Designing a minibinder against a bacterial DUF2505 family protein

How does a small helical protein grip a surface where oily side chains lie beside polar and charged ones? It must cover the oily groups without crowding them, while leaving the polar ones a partner or access to water. The target here is a bacterial DUF2505 family protein, possibly a single domain of it, and the binder has 81 residues. All structures and outcomes are computed, with effects on binding judged by scoring predicted complexes rather than by experiment.

Target sequence: MAQIRVRHEMECSEDTYWNKCVFNDEYNRKLYLEKLGFPRYNQIEMKDLGTSVTRKVDIDPPVAGLPGPVKKVIGDKLSYLEEGTFDKASKRYSFKVTPSTMADKTTVKGVLYTEALGENRCARIVEVEITVKVFMVGSLVEDKISGDLRSSYDAAAQFTNEFVKTH

Starting binder: EDDDEIILEILNYALEMVENKEYNKDTVIDYIEDAGDELGDDGEEVMEDFEEKYENDDLTDDSLKKILKKLIDIVKKRIKR

Each trial makes substitutions in the best binder so far, called the reference, and is compared with it. The first reference is the starting design, which has no reliably predicted position on the target.

Trial 1. Problem: What happens when I10L replaces an isoleucine in the binder's first helix with its isomer? Solution: The variant is inferior by the score. Moving the side chain's branch point preserves its size and oiliness, and neither version docks convincingly, so there are no dependable contacts to explain the difference. The starting design remains the reference.

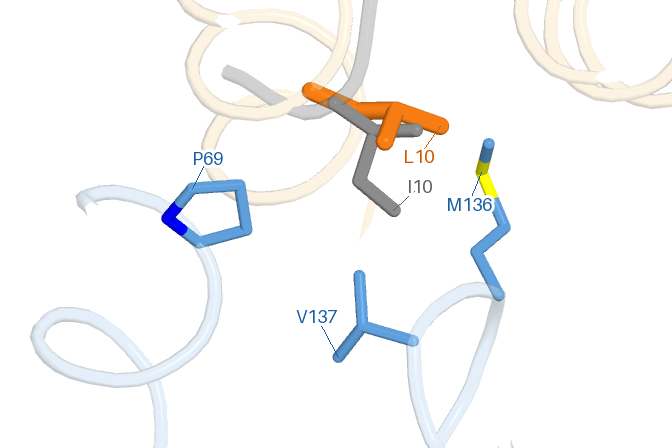
I10L near the target's Pro69, Met136 and Val137, with the old side chain gray, the new one orange and target residues blue. These views use one predicted model apiece and draw its polar contacts as dashes; only those that persist from model to model count as bonds in the text.

Trial 2. Problem: How does the binder fare with T27S and Y31I, both in its second helix? Solution: The modelled interface improves greatly, and a well-defined complex appears. Ser27 rests against the target's Ser139 and hydrogen-bonds to its Asp143, while Ile31 packs against the target's Met136 and Leu140. A small hydroxyl group plausibly suits the polar spot, and a compact hydrocarbon the oily one, though their contributions cannot be separated. Both substitutions are carried forward.

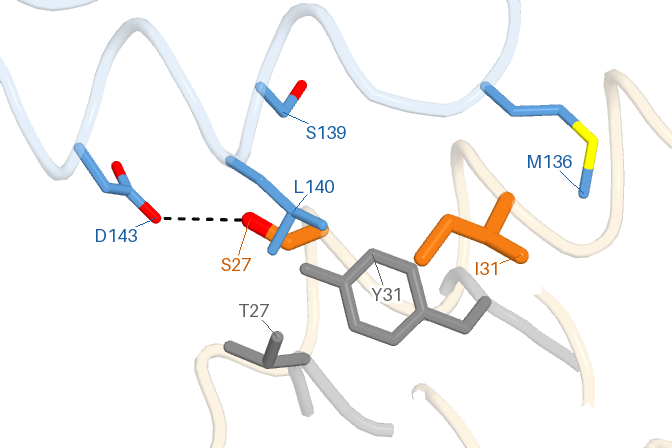
T27S and Y31I with the target's Met136, Ser139, Leu140 and Asp143.

Trial 3. Problem: What follows from I10T in the first helix together with D26R in the second? Solution: Predicted affinity rises. Ile10 touched the target's Met136 and Val137, whereas the smaller Thr10 touches only Met136. The binder's Asp3 and Ile6 now reach the target's Phe135, and Ile6 also meets its Val73. In exchange, the binder's Leu11 and Ile31 leave Met136, and its Asp34 leaves Phe135. Position 26 has no lasting contact before or after. The smaller side chain may let the first helix settle differently, but the charge reversal could also contribute. This variant becomes the reference.

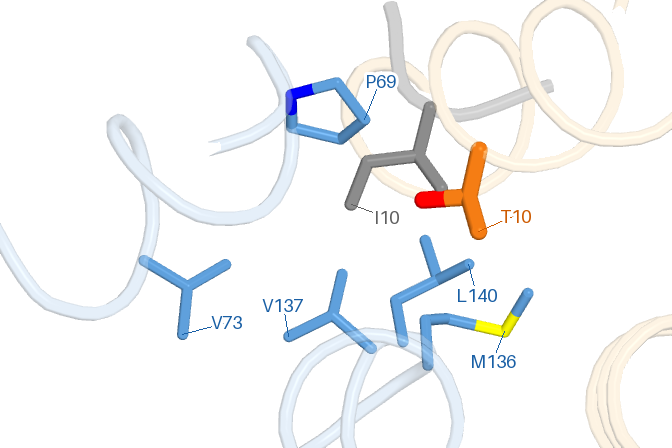
I10T among the target's Pro69, Val73, Met136, Val137 and Leu140.

Trial 4. Problem: What is the effect of combining T10D with I31S? Solution: The modelled interface deteriorates sharply, leaving no trustworthy docked arrangement. Thr10 lay against the target's Met136, and Ile31 against its Leu140. Burying an acid beside oily groups is costly, and serine offers little nonpolar surface, so either change could be responsible. Neither is kept.

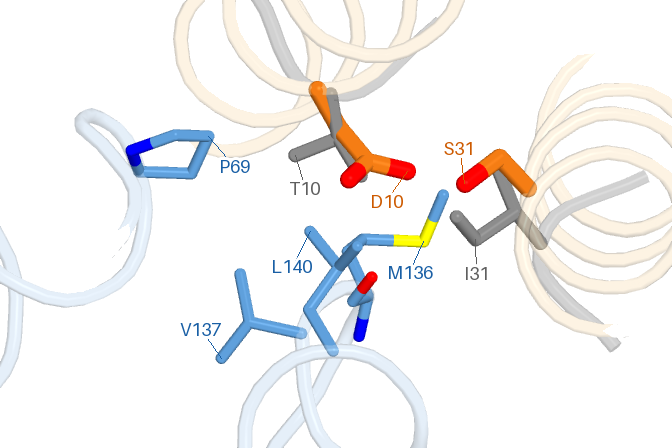
T10D and I31S near the target's Pro69, Met136, Val137 and Leu140.

Trial 5. Problem: How does an aromatic ring, introduced by T10Y, compare with threonine? Solution: The binder is predicted to bind much more weakly. Tyr10 adds the target's Pro69 and Val137 to the existing Met136 contact, and the second helix gains contacts too. However, the binder's Asp3 and Ile6 lose the target's Phe135, and Ile6 loses its Val73. The ring may prop the start of the first helix away from the surface. Thr10 stays.

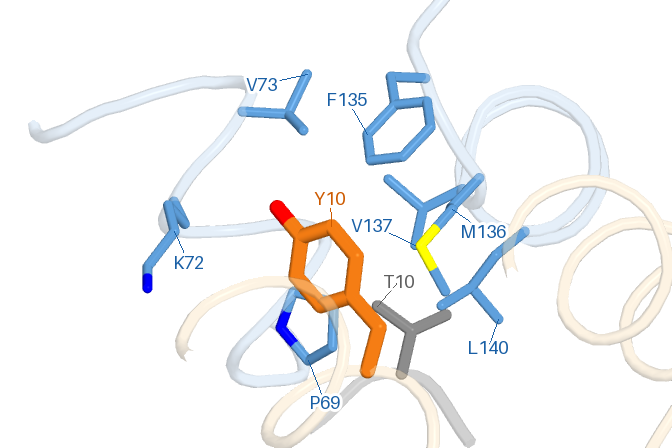
T10Y with nearby target residues, including Pro69, Val73, Phe135, Met136 and Val137.

Trial 6. Problem: What does T10W do at the same position? Solution: Predicted affinity falls steeply. Threonine's contact with the target's Met136 gives way to a complex too uncertain to interpret. The large, rigid indole probably needs more room than this spot offers, and the reference is unchanged.

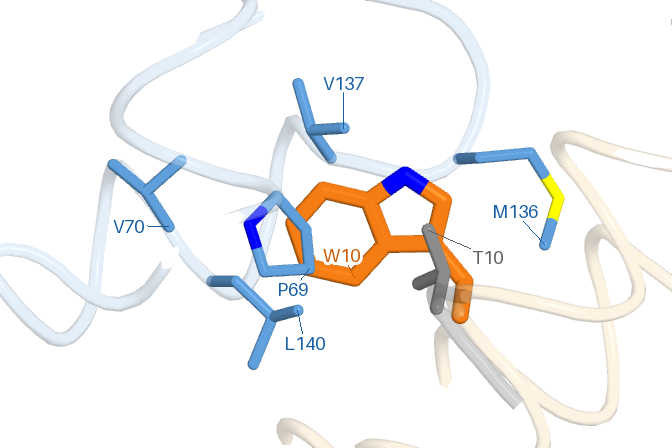
T10W beside the target's Pro69, Val70, Met136, Val137 and Leu140.

Trial 7. Problem: What comes of I7P in the first helix and D34S in the second? Solution: The pair is far inferior by the score. Ile7 touched the target's Phe135 and Met136, but Pro7 retains only Met136, while Ser34 touches both where Asp34 touched Met136 alone. Despite gains elsewhere, the binder's Asp3 and Ile6 again lose Phe135, and Ile6 loses the target's Val73. Proline lacks a backbone hydrogen-bond donor and may distort the helix, although its effect is not isolated. Both substitutions are dropped.

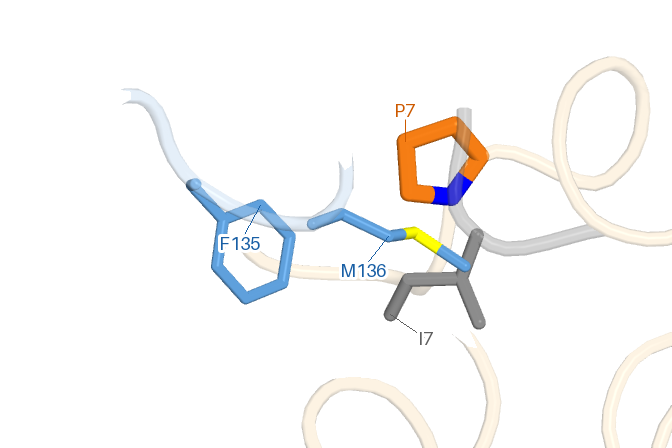
I7P next to the target's Phe135 and Met136.

Trial 8. Problem: How do I7E and E9Y, both in the first helix, affect the design? Solution: Predicted affinity is essentially unchanged. Glu7 keeps isoleucine's contacts with the target's Phe135 and Met136, perhaps through its methylene groups. Tyr9 gives up Glu9's salt bridge to the target's Lys72 but packs against that residue, Gly68 and Pro69. The binder's Glu5 takes over the salt bridge, and its Ile6 trades the target's Met136 for Pro69. These exchanges may balance out. The reference stands.

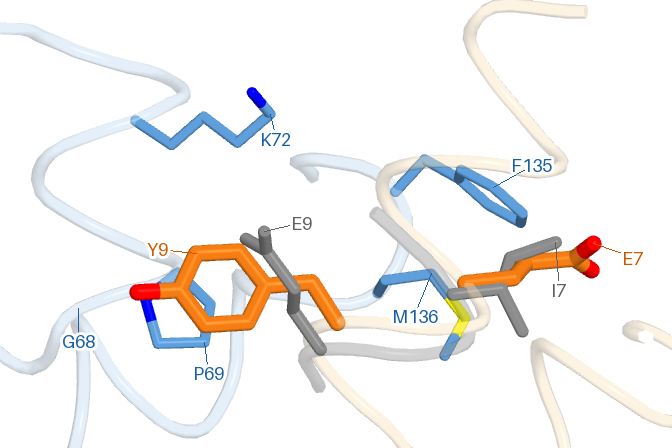
I7E and E9Y with the target's Gly68, Pro69, Lys72, Phe135 and Met136.

Trial 9. Problem: What results when T10M supplies a flexible, unbranched side chain? Solution: The modelled interface deteriorates severely. Met10 extends threonine's contact with the target's Met136 to Pro69 and Val137, and the binder's Asp34 gains a hydrogen bond to the Met136 backbone. These gains do not explain the result. Taken with tyrosine and tryptophan, it suggests that long side chains fit poorly here even when they touch more. Thr10 is retained.

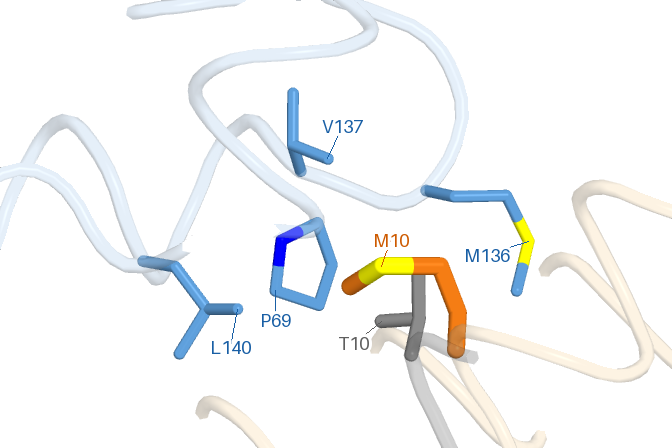
T10M among the target's Pro69, Met136, Val137 and Leu140.

Trial 10. Problem: What happens when I7A shortens one side chain and S27I makes another nonpolar? Solution: The variant is about level by the score. Ala7 keeps the target's Met136 but loses its Phe135. Ile27 replaces serine's hydrogen bond to the target's Asp143 with packing against Ser139, Leu140 and Asp143, and the binder's Asn24 loses its bond to Asp143 too. The added packing, plus new contacts from the binder's Asp34 and Ala35 to Met136, may compensate. Neither substitution is adopted.

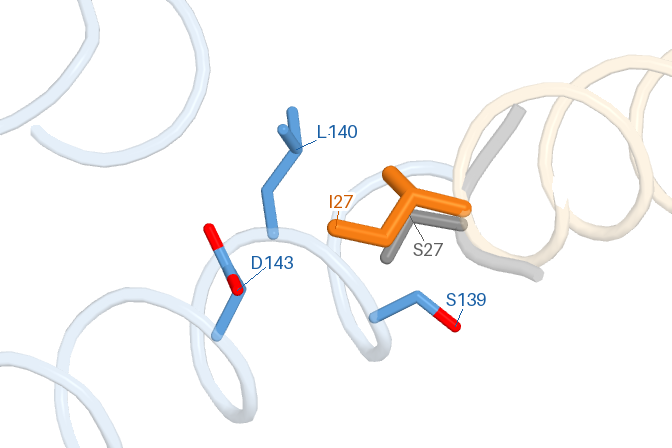
S27I beside the target's Ser139, Leu140 and Asp143.

Trial 11. Problem: How does the isomer swap I6L play out early in the first helix? Solution: The binder is predicted to bind more tightly. Leu6 keeps isoleucine's contacts with the target's Val73 and Met136 and exchanges Phe135 for Pro69. The binder's Thr10 also reaches Pro69, its Asp34 reaches Phe135, and its Arg26 hydrogen-bonds to the target's Ser139. Leucine branches farther from the backbone and favors helices, which may help it fit this oily patch. It is carried into the new reference.

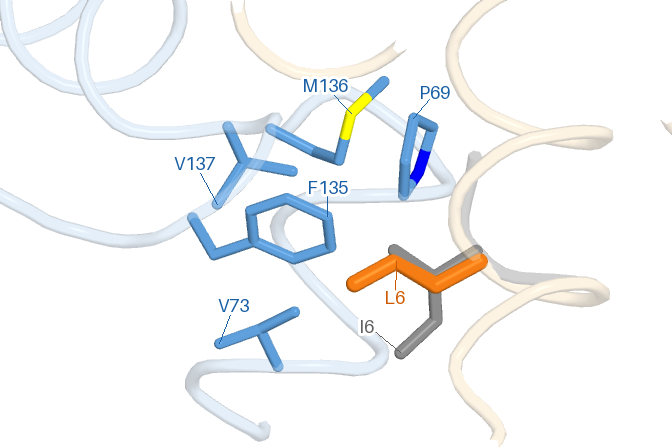
I6L with the target's Pro69, Val73, Phe135, Met136 and Val137.

Trial 12. Problem: What is the result of E38Y in the second helix with D57G in a loop? Solution: The modelled interface is about as good as before. Tyr38 lies against the target's Phe135, as Glu38 did, and position 57 has no steady contact either way. The binder's Asp3 loses Phe135, and its Leu6 loses the target's Met136. Pairing aromatic rings brings no evident net gain, and the reference holds.

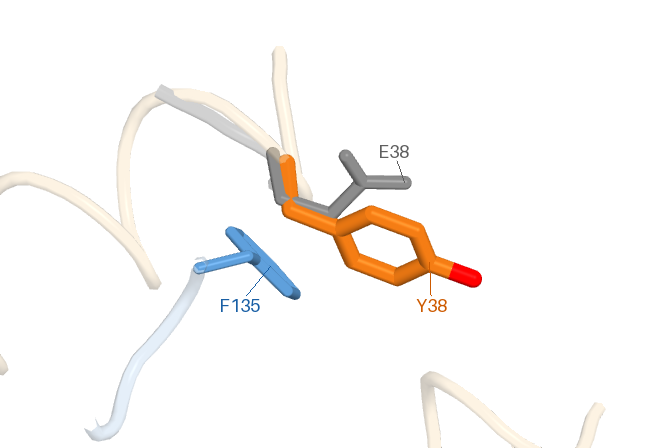
E38Y next to the target's Phe135.

Trial 13. Problem: What does trimming arginine to alanine with R26A do? Solution: Predicted affinity hardly moves. In the reference, Arg26 hydrogen-bonds to the target's Ser139 and forms salt bridges with its Glu142 and Asp143, all of which Ala26 gives up. Such pairings may be worth little when water competes for the same groups. Arg26 stays, though it appears dispensable.

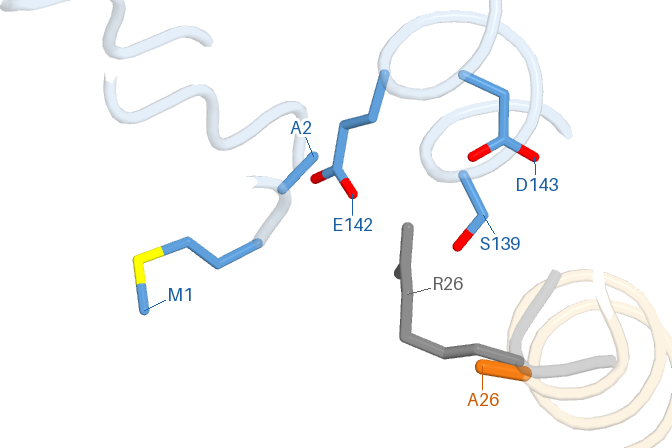
R26A near the target's Met1, Ala2, Ser139, Glu142 and Asp143.

Trial 14. Problem: How does E38Y fare alongside V75T in the fourth helix? Solution: The two designs are comparable by the score. Tyrosine again preserves glutamate's contact with the target's Phe135, while neither Val75 nor the similarly shaped Thr75 engages the target. Position 38 seems to accept either side chain. Neither substitution is kept.

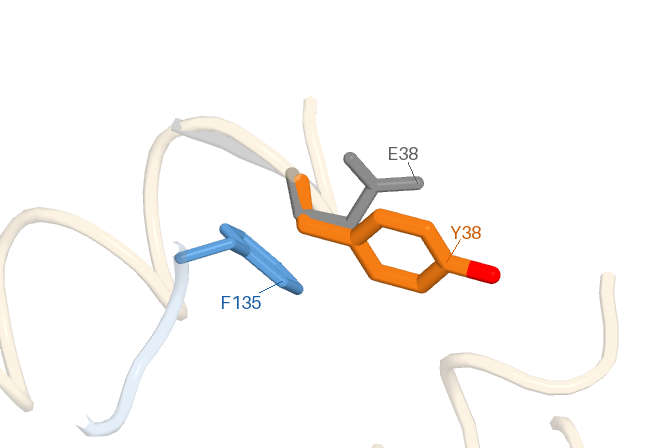
E38Y beside the target's Phe135.

Trial 15. Problem: What happens when I29V removes one carbon from a side chain in the second helix? Solution: The binder is predicted to bind about as tightly as before. Neither residue makes a persistent target contact, so this conservative change probably leaves the binding face undisturbed. Ile29 remains.

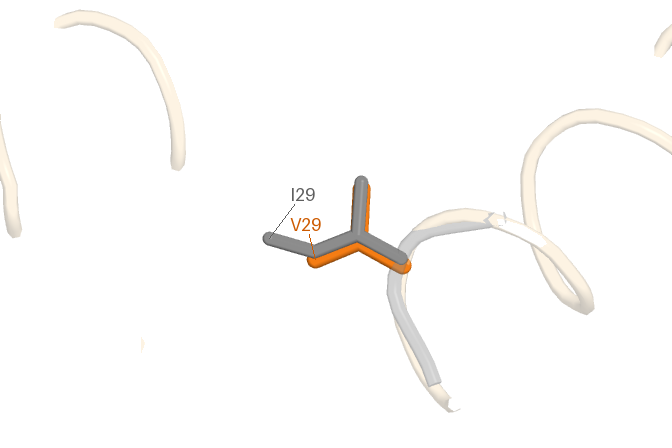
I29V, with no target residue close enough to be drawn.

Trial 16. Problem: What follows from Y13I in the first helix and S27N in the second? Solution: Predicted affinity falls. Tyr13 spanned the target's Pro67, Pro69 and Leu140, whereas Ile13 reaches only Pro69. Asn27 keeps serine's hydrogen bond to the target's Asp143 and adds contact with its Ser139, but the binder's Asn24 loses its own bond to Asp143. The binder's Asp3 and Thr10 also lose the target's Phe135 and Pro69, respectively. Losing the broad ring is a plausible cause, though asparagine may share responsibility. Both substitutions are discarded.

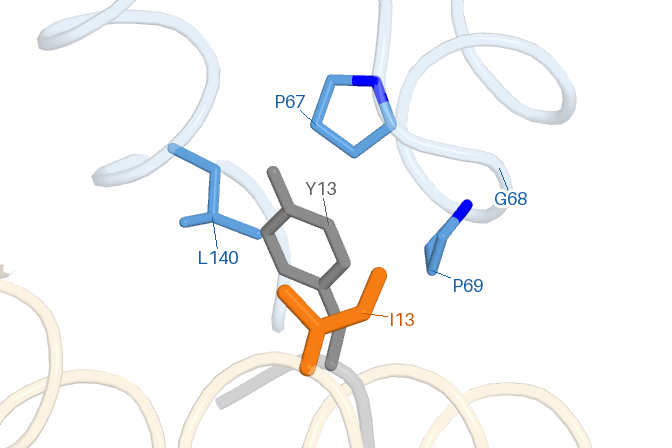
Y13I with the target's Pro67, Gly68, Pro69 and Leu140.

The best design overall comes from trial 11 and carries I6L, I10T, D26R, T27S and Y31I. It is far superior to the start by the score, and its interface is predicted with confidence.

Final binder: EDDDELILETLNYALEMVENKEYNKRSVIDIIEDAGDELGDDGEEVMEDFEEKYENDDLTDDSLKKILKKLIDIVKKRIKR

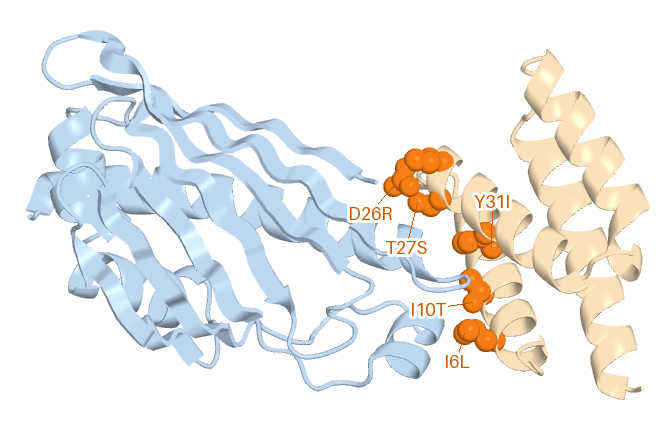
The final complex, with the target pale blue, the binder pale orange and the side chains that differ from the start shown as orange spheres.

For this target, the predictions favor two binder helices covering the oily surface formed by its Pro69, Val73, Phe135, Met136 and Leu140. On the binder, they favor leucine at position 6 and a short side chain, threonine, at 10. Less certainly, since these positions changed only in pairs, they favor isoleucine at 31 against the target's Leu140 and tyrosine at 13 bridging its Pro67, Pro69 and Leu140.

The rim appears more forgiving. The binder's Asn24 and Ser27 hydrogen-bond to the target's Asp143, its Asp30 to Ser139 and its Asp34 to the Met136 backbone, while its Glu9 pairs with Lys72. Yet binder positions 7, 9, 27 and 38 all accept different chemistry in some combinations, and the salt bridges from 26 add little predicted affinity. The predictions argue against tyrosine, tryptophan or methionine at 10, against aspartate at 10 combined with serine at 31, and probably against proline at 7. Above all, they favor side chains that fit the available space over those that merely touch more of the target.